# Designing a minibinder for a DUF2383 domain-containing protein

The target is a DUF2383 domain-containing protein from Sphingobacteriales.

Target sequence: MKSINVKQITNLHNDALRGLDFYAQELTILQERLEEIAADNTGKEVLEKVEHFQNQFIIHRQQIDDLRHYLHANLKTIEVQITENTGFVTESSLDKNKNLYEQYVTEENIFNEMHHEFNRFAAEWM

Starting binder sequence: SSAEELSPEEREKLWEILKRIYRRLISRLKRKGYSREAYRRLFRFIVKILEKRGFDKKEFLRSLGYDEEEAEEIIEMAEEN

Computed backbone of the complex, before any changes:
């Protein structure tokens, strides 16, 4: 019976999923602000930056979606292991959980850097 | 920057820049194999700017080489909830 370890793994996955949901909501806000700047400006310089940030939003959205998919897939694998192996979770599944959480933390850091860059851009043109 | 009326020259410039931006971003999506949702989000981004500035959405898409049916499908995807 490994319910404590399963609960800890599940809590880490859920923490990452909640964080990813938060950043997805942030992207929606940033997207709206970018659209306002793009509609209000005609200069080549500002619109090149608009293209840059739109590209960044595409990349981050894809990474968020991928991580959500991998986190859910690993939870499903763990559920099957619990059901079929009397509550035992493999070391491979534990290692995958740690790796996915590290990827989430990396995405969080890179997202926050982009967010700060965007805020400086928005302050200049909004 | 003010959201006031653009001059005809400013509108033409914005139109051409938006076409260039769209072409570059759609090309990235095609090369990288992005999902339908990623396409929908790009379509929404472009369509919202066009609407805010009073550009004809179908004319914009047709100027990119889409036929009438394709342009309508893109607009419908952009407006999905």
């Amino acid at each position: 019976m490994k319910s404590i370890n399963v609960k800890q793994i599940t809590n880490l996955h859920n923490d990452a999923l909640r964080g990813l949901d938060f950043y997805a909501q942030e992207l929606t806000i940033l997207q709206e602000r970018l659209e306002e700047i793009a509609a209000d400006n005609t200069g080549k310089e500002v619109l090149e930056k608009v293209e840059h940030f739109q590209n960044q939003f595409i990349i981050h959205r894809q990474q968020i979606d991928d991580l959500r998919h991998y986190l859910h897939a690993n939870l499903k694998t763990i559920e099957v292991q619990i059901t079929e192996n009397t509550g035992f979770v493999t070391e491979s599944s534990l290692d995958k959980n740690k790796n996915l959480y590290e990827q989430y933390v990396t995405e969080e850091n890179i997202f926050n850097e982009m967010h700060h860059e965007f805020n400086r851009f928005a302050a200049e043109w909004m | 920057s003010s959201a006031e009326e653009l001059s005809p020259e400013e509108r033409e410039k914005l139109w051409e820049i938006l076409k260039r931006i769209y072409r570059r971003l759609i090309s990235r999506l095609k090369r990288k194999g992005y999902s339908r949702e990623a396409y929908r989000r790009l379509f929404r981004f472009i369509v919202k700017i066009l609407e805010k500035r009073g550009f004809d959405k179908k004319e914009f898409l047709r100027s990119l080489g889409y036929d009438e049916e394709e342009a309508e499908e893109i607009i419908e995807m952009a407006e999905e909830n």

Every structure and every change in binding described here comes from prediction, and none has been measured.

## The binder's second helix

Q: What happens when binder isoleucine 49, in the second helix, is changed to glycine?

A: Computed binding goes down sharply. In the starting design, Ile49 rests against target Ala38. The variant cannot be placed reliably on the target, so its contacts are unknown. Glycine removes the hydrophobic side chain and also tends to destabilize helices, and either effect could explain the loss. The starting sequence remains the working design.

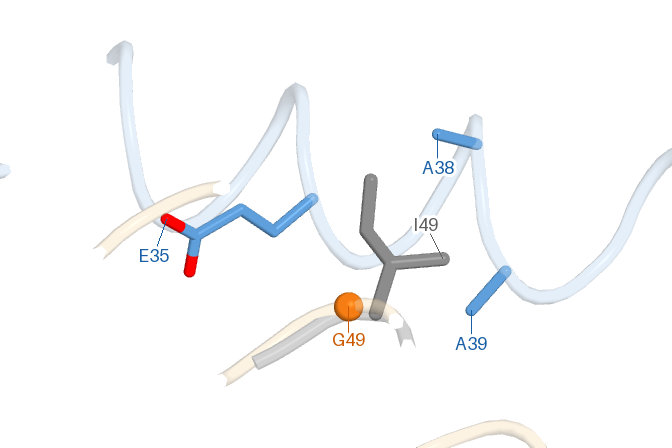
Isoleucine 49 (gray) to glycine (orange), with the variant overlaid on the earlier pose and target Glu35, Ala38 and Ala39 in blue. Only one of the repeated predictions is pictured each time, with dashes for its possible hydrogen bonds; a bond that most other predictions lack is treated as absent in the text.

Q: Earlier in the same helix, how does arginine 41 to methionine fare?

A: This variant is predicted to bind far more tightly. Binder Arg41 lies against target Arg61, bringing positive charges together. Methionine keeps that contact without the charge and also reaches target Leu27, Gln31, Phe57 and Ile58. The gain probably comes from both relieving repulsion and fitting a flexible, nonpolar side chain into a largely hydrophobic patch.

Elsewhere, binder Ser35 gains hydrogen bonding to target Gln62, while binder Glu37 comes near the similarly charged target Asp65. Binder Arg24 and Phe45 lose their packing against target Glu51 and Glu35, respectively. Met41 joins the working design.

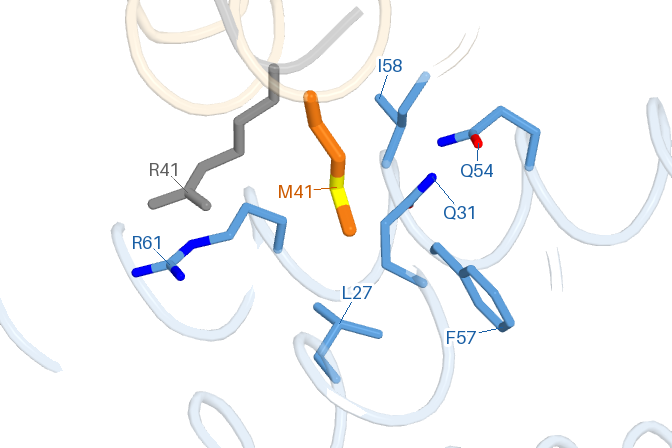
Arginine 41 to methionine, with target Leu27, Gln31, Gln54, Phe57, Ile58 and Arg61.

## The N-terminal loop and the helical face

Q: What does serine 2 to alanine do in the binder's N-terminal loop?

A: The variant ranks about the same as the working design. Neither residue keeps a lasting contact with the target, so losing the hydroxyl group presumably costs little. Binder Glu37 no longer sits close to target Asp65, but this brings no evident benefit. Ser2 stays.

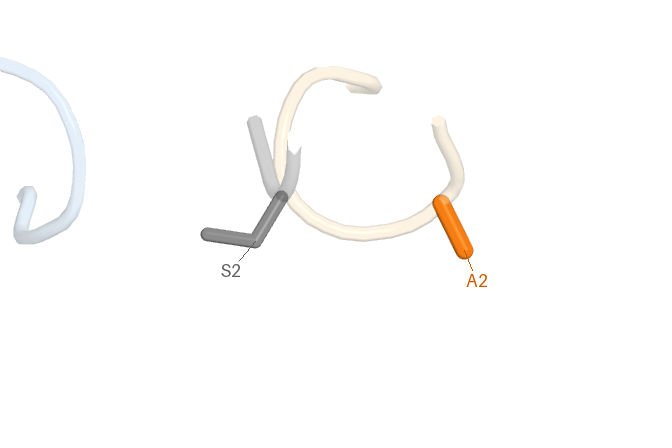
Serine 2 to alanine, with the earlier binder overlaid on the new pose and no target residue near enough to draw.

Q: In the binder's first helix, what follows from changing arginine 28 to glutamine?

A: The modelled interaction is essentially unchanged. Arg28 lies against target Asn55 and hydrogen bonds to it, whereas the shorter glutamine only grazes it. That bond seems to add little, perhaps because water can satisfy the same polar groups when the proteins are apart. The working design keeps Arg28.

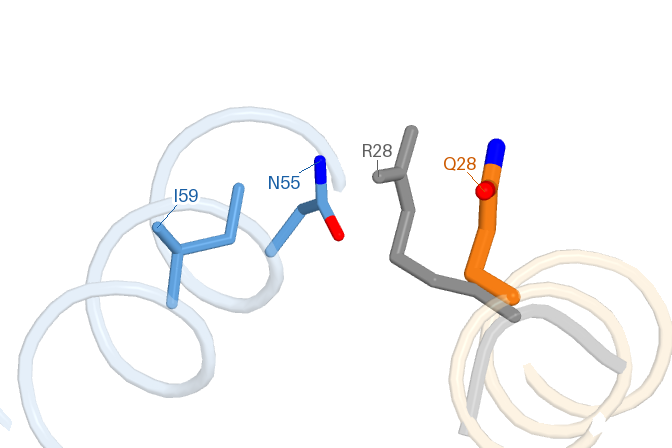
Arginine 28 to glutamine, with target Asn55 and Ile59.

Q: How does the binder respond to phenylalanine 45 to leucine, in its second helix?

A: It becomes a better predicted binder. Phe45 contacts target Leu34, Ala38, Val50 and Gln54. Leucine keeps Val50 and Gln54, gives up the others and picks up Glu35. Binder Ile17 now meets target Lys44, binder Ile21 meets target Leu47, and a backbone hydrogen bond links binder Met41 with target Gln31. In exchange, Met41 loses target Ile58, and binder Ser35 retains only its backbone hydrogen bond with target Gln62.

These scattered changes suggest that a smaller hydrophobic side chain lets the helices settle more comfortably than the aromatic ring does. Leu45 is carried forward alongside Met41.

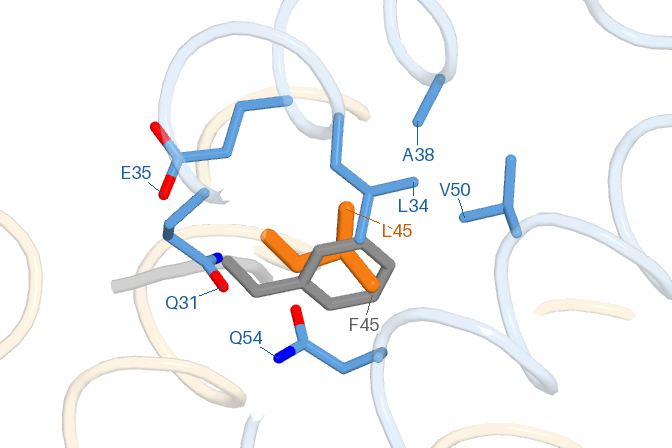
Phenylalanine 45 to leucine, with target Gln31, Leu34, Glu35, Ala38, Val50 and Gln54.

Q: Where does isoleucine 26 to histidine, in the first helix, leave the binder?

A: Computed binding holds about level. Neither side chain engages the target consistently, which probably explains why a more polar residue is tolerated. Binder Ser35 regains a hydrogen bond to target Gln62 without noticeably moving the ranking. The substitution is not kept.

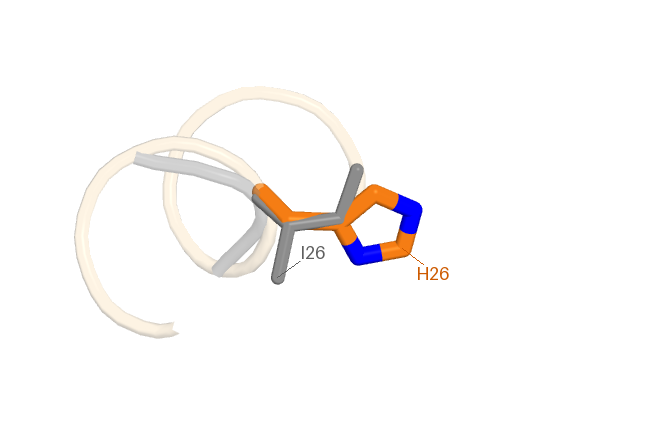
Isoleucine 26 to histidine, with no target residue close enough to show.

Q: What comes of changing binder alanine 38 to aspartate, near the start of the second helix?

A: The modelled interaction gets weaker. Alanine only brushes target Ile58, while aspartate lies against target Arg61 and forms a salt bridge with it. However, the backbone hydrogen bond between binder Ser35 and target Gln62 disappears, and binder Met41 loses touch with target Leu27.

A plausible reading is that drawing a carboxylate out of water and disturbing its neighbours costs more than the charge pair repays. The binder keeps its alanine.

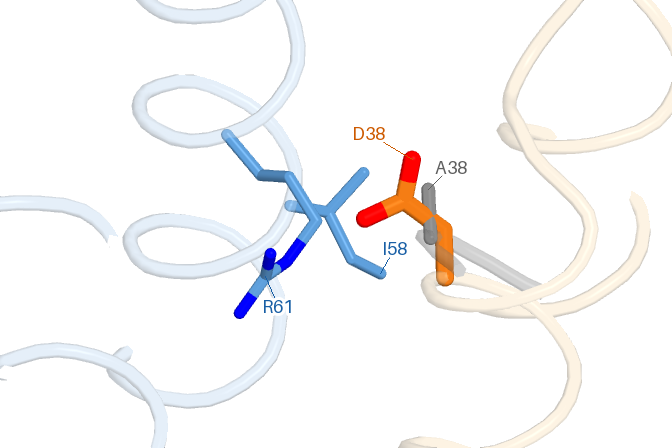
Alanine 38 to aspartate, with target Ile58 and Arg61.

## The end of the first helix and the connecting loop

Q: What is the effect of leucine 29 to valine, late in the binder's first helix?

A: The two designs rank about equally. Valine is shorter but still reaches target Ile58, so the hydrophobic contact appears to tolerate either size. Binder Met41 also regains that isoleucine, and hydrogen bonds form from binder Ser35 to target Gln62 and from binder Arg53 to the backbone of target Asp40. The added contacts bring no clear advantage, and Leu29 stays.

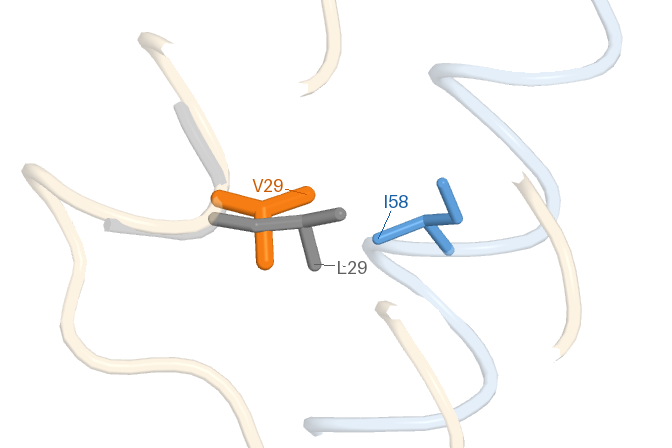
Leucine 29 to valine, with target Ile58.

Q: And what about serine 27 to glutamate, in the same helix?

A: The variant is predicted to bind about as tightly as the working design. Neither serine nor glutamate has a stable partner on the target, so the new negative charge is probably too distant to matter. Ser27 is retained.

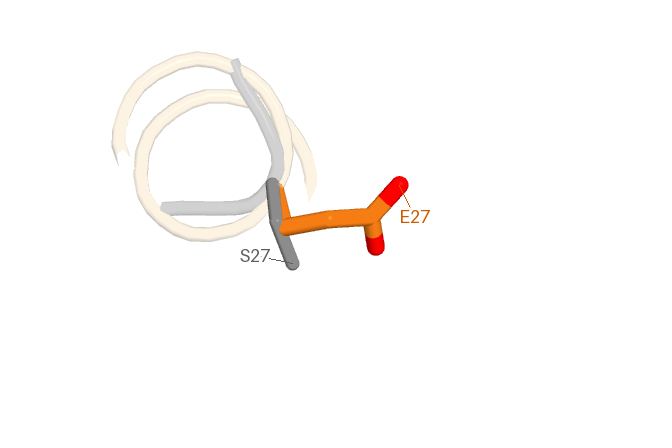
Serine 27 to glutamate, with no target residue within drawing distance.

Q: In the loop between these helices, how does binder glycine 33 to leucine turn out?

A: Computed binding hardly moves. Glycine makes only glancing contact with target Gln62, and with leucine a backbone hydrogen bond forms there. The leucine side chain finds nothing on the target to nestle against, which may be why its bulk earns nothing. Gly33 remains.

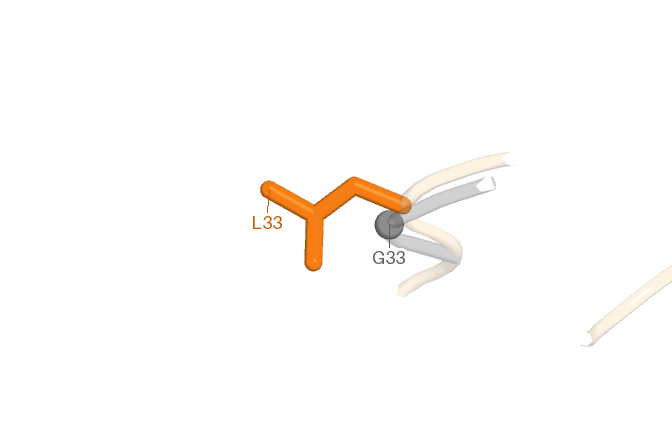
Glycine 33 to leucine, with no target residue near enough to include.

## Along the paired helices

Q: What happens with lysine 52 to isoleucine, toward the end of the binder's second helix?

A: The ranking is much the same. Lys52 touches target Ala39 and forms a salt bridge with target Asp40, and isoleucine preserves only the Ala39 contact. Packing also lapses between binder Ile21 and target Leu47, and between binder Lys48 and target Glu35. The salt bridge looks dispensable, as charge pairs open to water often are. The working design keeps Lys52.

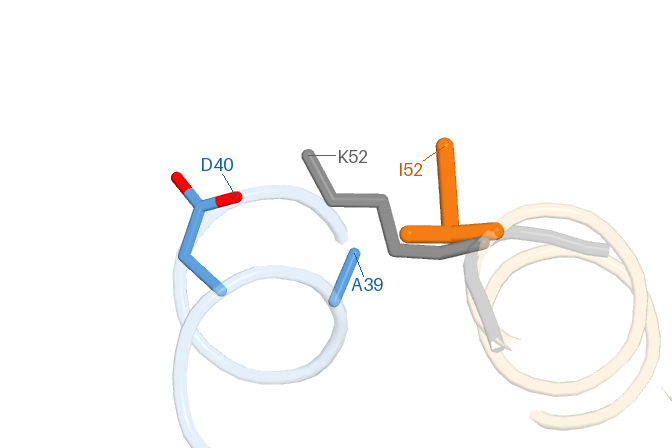
Lysine 52 to isoleucine, with target Ala39 and Asp40.

Q: How does a trial of leucine 25 to glutamine, in the binder's first helix, come out?

A: The modelled interaction is about as strong as before. Leu25 lies across target Glu51, Gln54 and Asn55. Glutamine contacts only Glu51, but adds a hydrogen bond to it. Meanwhile, binder Ser35 gains a hydrogen bond to target Gln62, and binder Met41 reaches target Ile58. On this polar stretch of the target, hydrogen bonding may make up for lost packing. Leu25 stays in place.

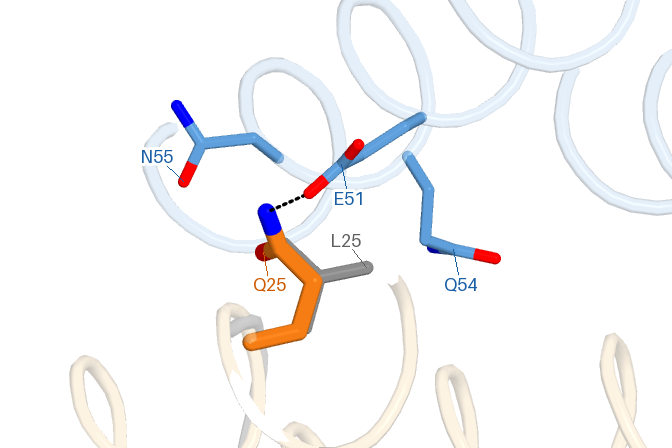
Leucine 25 to glutamine, with target Glu51, Gln54 and Asn55.

Q: What does leucine 42 to lysine do in the binder's second helix?

A: The variant is predicted to bind far more weakly. Leu42 only skims target Gln54 and Ile58, whereas lysine presses against Ile58 and hydrogen bonds to target Asn55. Around it, though, binder Leu25 and Arg28 lose their packing against Asn55, binder Met41 loses target Leu27, and binder Arg20 comes close to another positive charge, target Lys44.

Leucine may help hold the binder's helices together just beneath the interface, where a charge would be costly to bury. A residue can evidently matter greatly to the prediction while making little direct contact. Leu42 is retained.

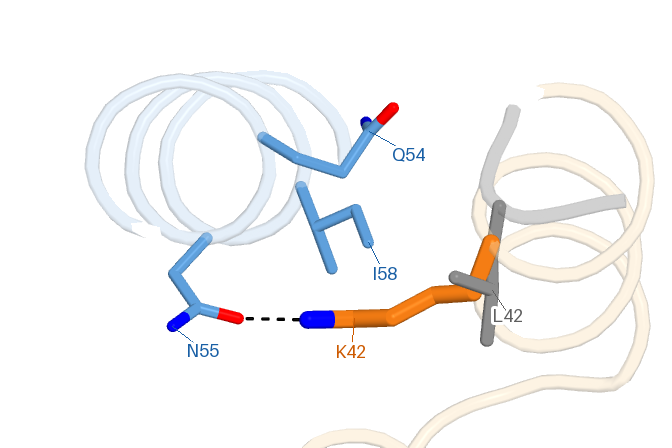
Leucine 42 to lysine, with target Gln54, Asn55 and Ile58.

## The first helix and its flanking loops

Q: What follows from reversing a charge in the binder's N-terminal loop, with glutamate 4 to arginine?

A: Computed binding shows no real change. Glu4 has only marginal contact with target Asp40, and arginine, despite its complementary charge, finds no lasting partner. The loop may be too mobile to hold a salt bridge. Binder Arg53 gains a hydrogen bond to the backbone of target Asp40, to little apparent effect. The substitution is set aside.

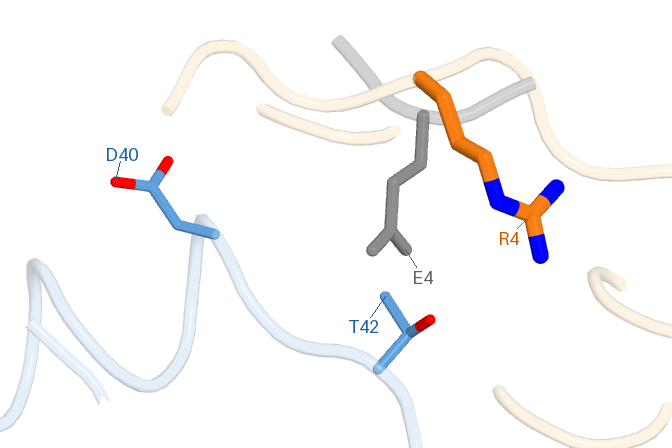
Glutamate 4 to arginine, with target Asp40 and Thr42.

Q: How does isoleucine 21 to methionine fare in the binder's first helix?

A: It gives a comparable predicted binder. Ile21 sits against target Leu47 and Glu51. Methionine keeps only Glu51, against which binder Arg24 now also packs. The small loss and gain may offset each other, and Ile21 stays.

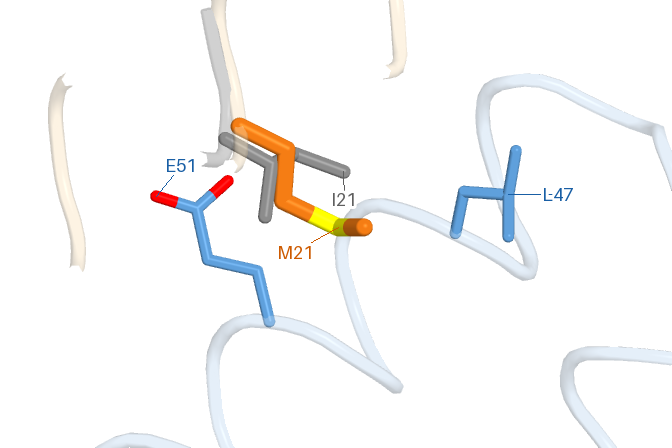
Isoleucine 21 to methionine, with target Leu47 and Glu51.

Q: Back in the binder's connecting loop, what comes of glycine 33 to glutamate?

A: This trial ranks roughly level with the working design. Like glycine, glutamate scarcely reaches target Gln62. Since leucine is also tolerated here, the side chain at this position seems to contribute little. Gly33 is kept.

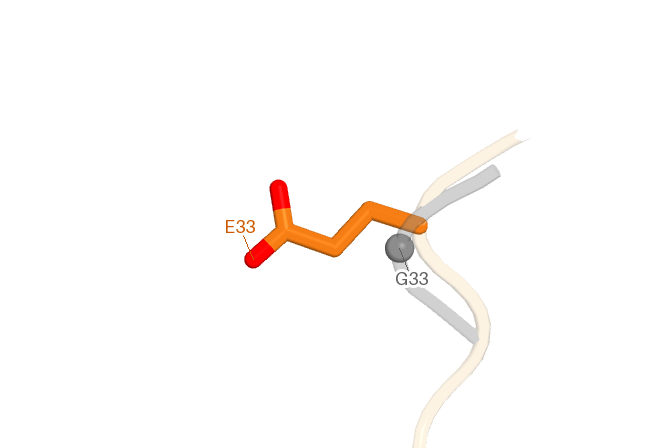
Glycine 33 to glutamate, with no target residue close enough to appear.

## The whole interface

The best design overall carries arginine 41 to methionine and phenylalanine 45 to leucine. It ranks far better than the starting design, and its interface is predicted with confidence.

Final binder sequence: SSAEELSPEEREKLWEILKRIYRRLISRLKRKGYSREAYRMLFRLIVKILEKRGFDKKEFLRSLGYDEEEAEEIIEMAEEN

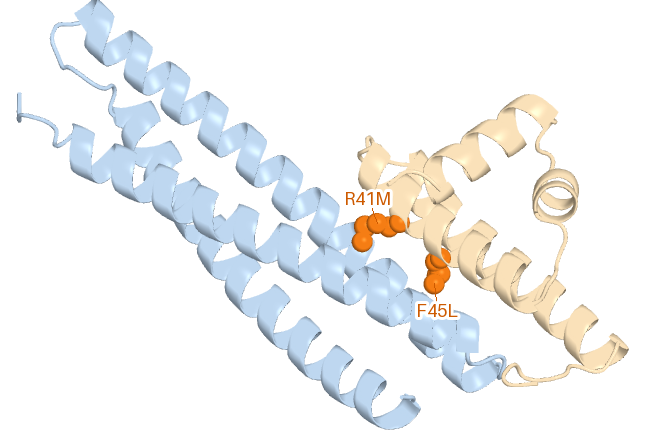
The final complex, with the target in pale blue, the binder in pale orange and the substituted side chains, Met41 and Leu45, as orange spheres.

The predictions favor a binder whose second helix presents a run of nonpolar side chains. At position 41, they prefer flexible, uncharged methionine, which reaches target Leu27, Gln31, Phe57 and Arg61. At position 45, they prefer leucine to phenylalanine against target Glu35, Val50 and Gln54. They also favor keeping Ile49 against target Ala38 and keeping Leu42, probably as structural support.

The binder's first helix extends the interface, with Ile21 against target Leu47 and Glu51, Leu25 and Arg28 against target Asn55, and Leu29 against target Ile58. This face appears more forgiving: another nonpolar residue serves at 21 or 29, and glutamine at 25 or 28, each tried singly. The loop substitutions tried and the loss of binder Lys52's salt bridge likewise make little difference.

The predictions argue against a positive charge at binder position 41 beside target Arg61, against glycine at 49, and against aspartate at 38 or lysine at 42. Those last two each make a new polar contact yet lower computed binding, which suggests that preserving the packing around Met41 and Leu42 is worth more than adding a salt bridge or hydrogen bond there.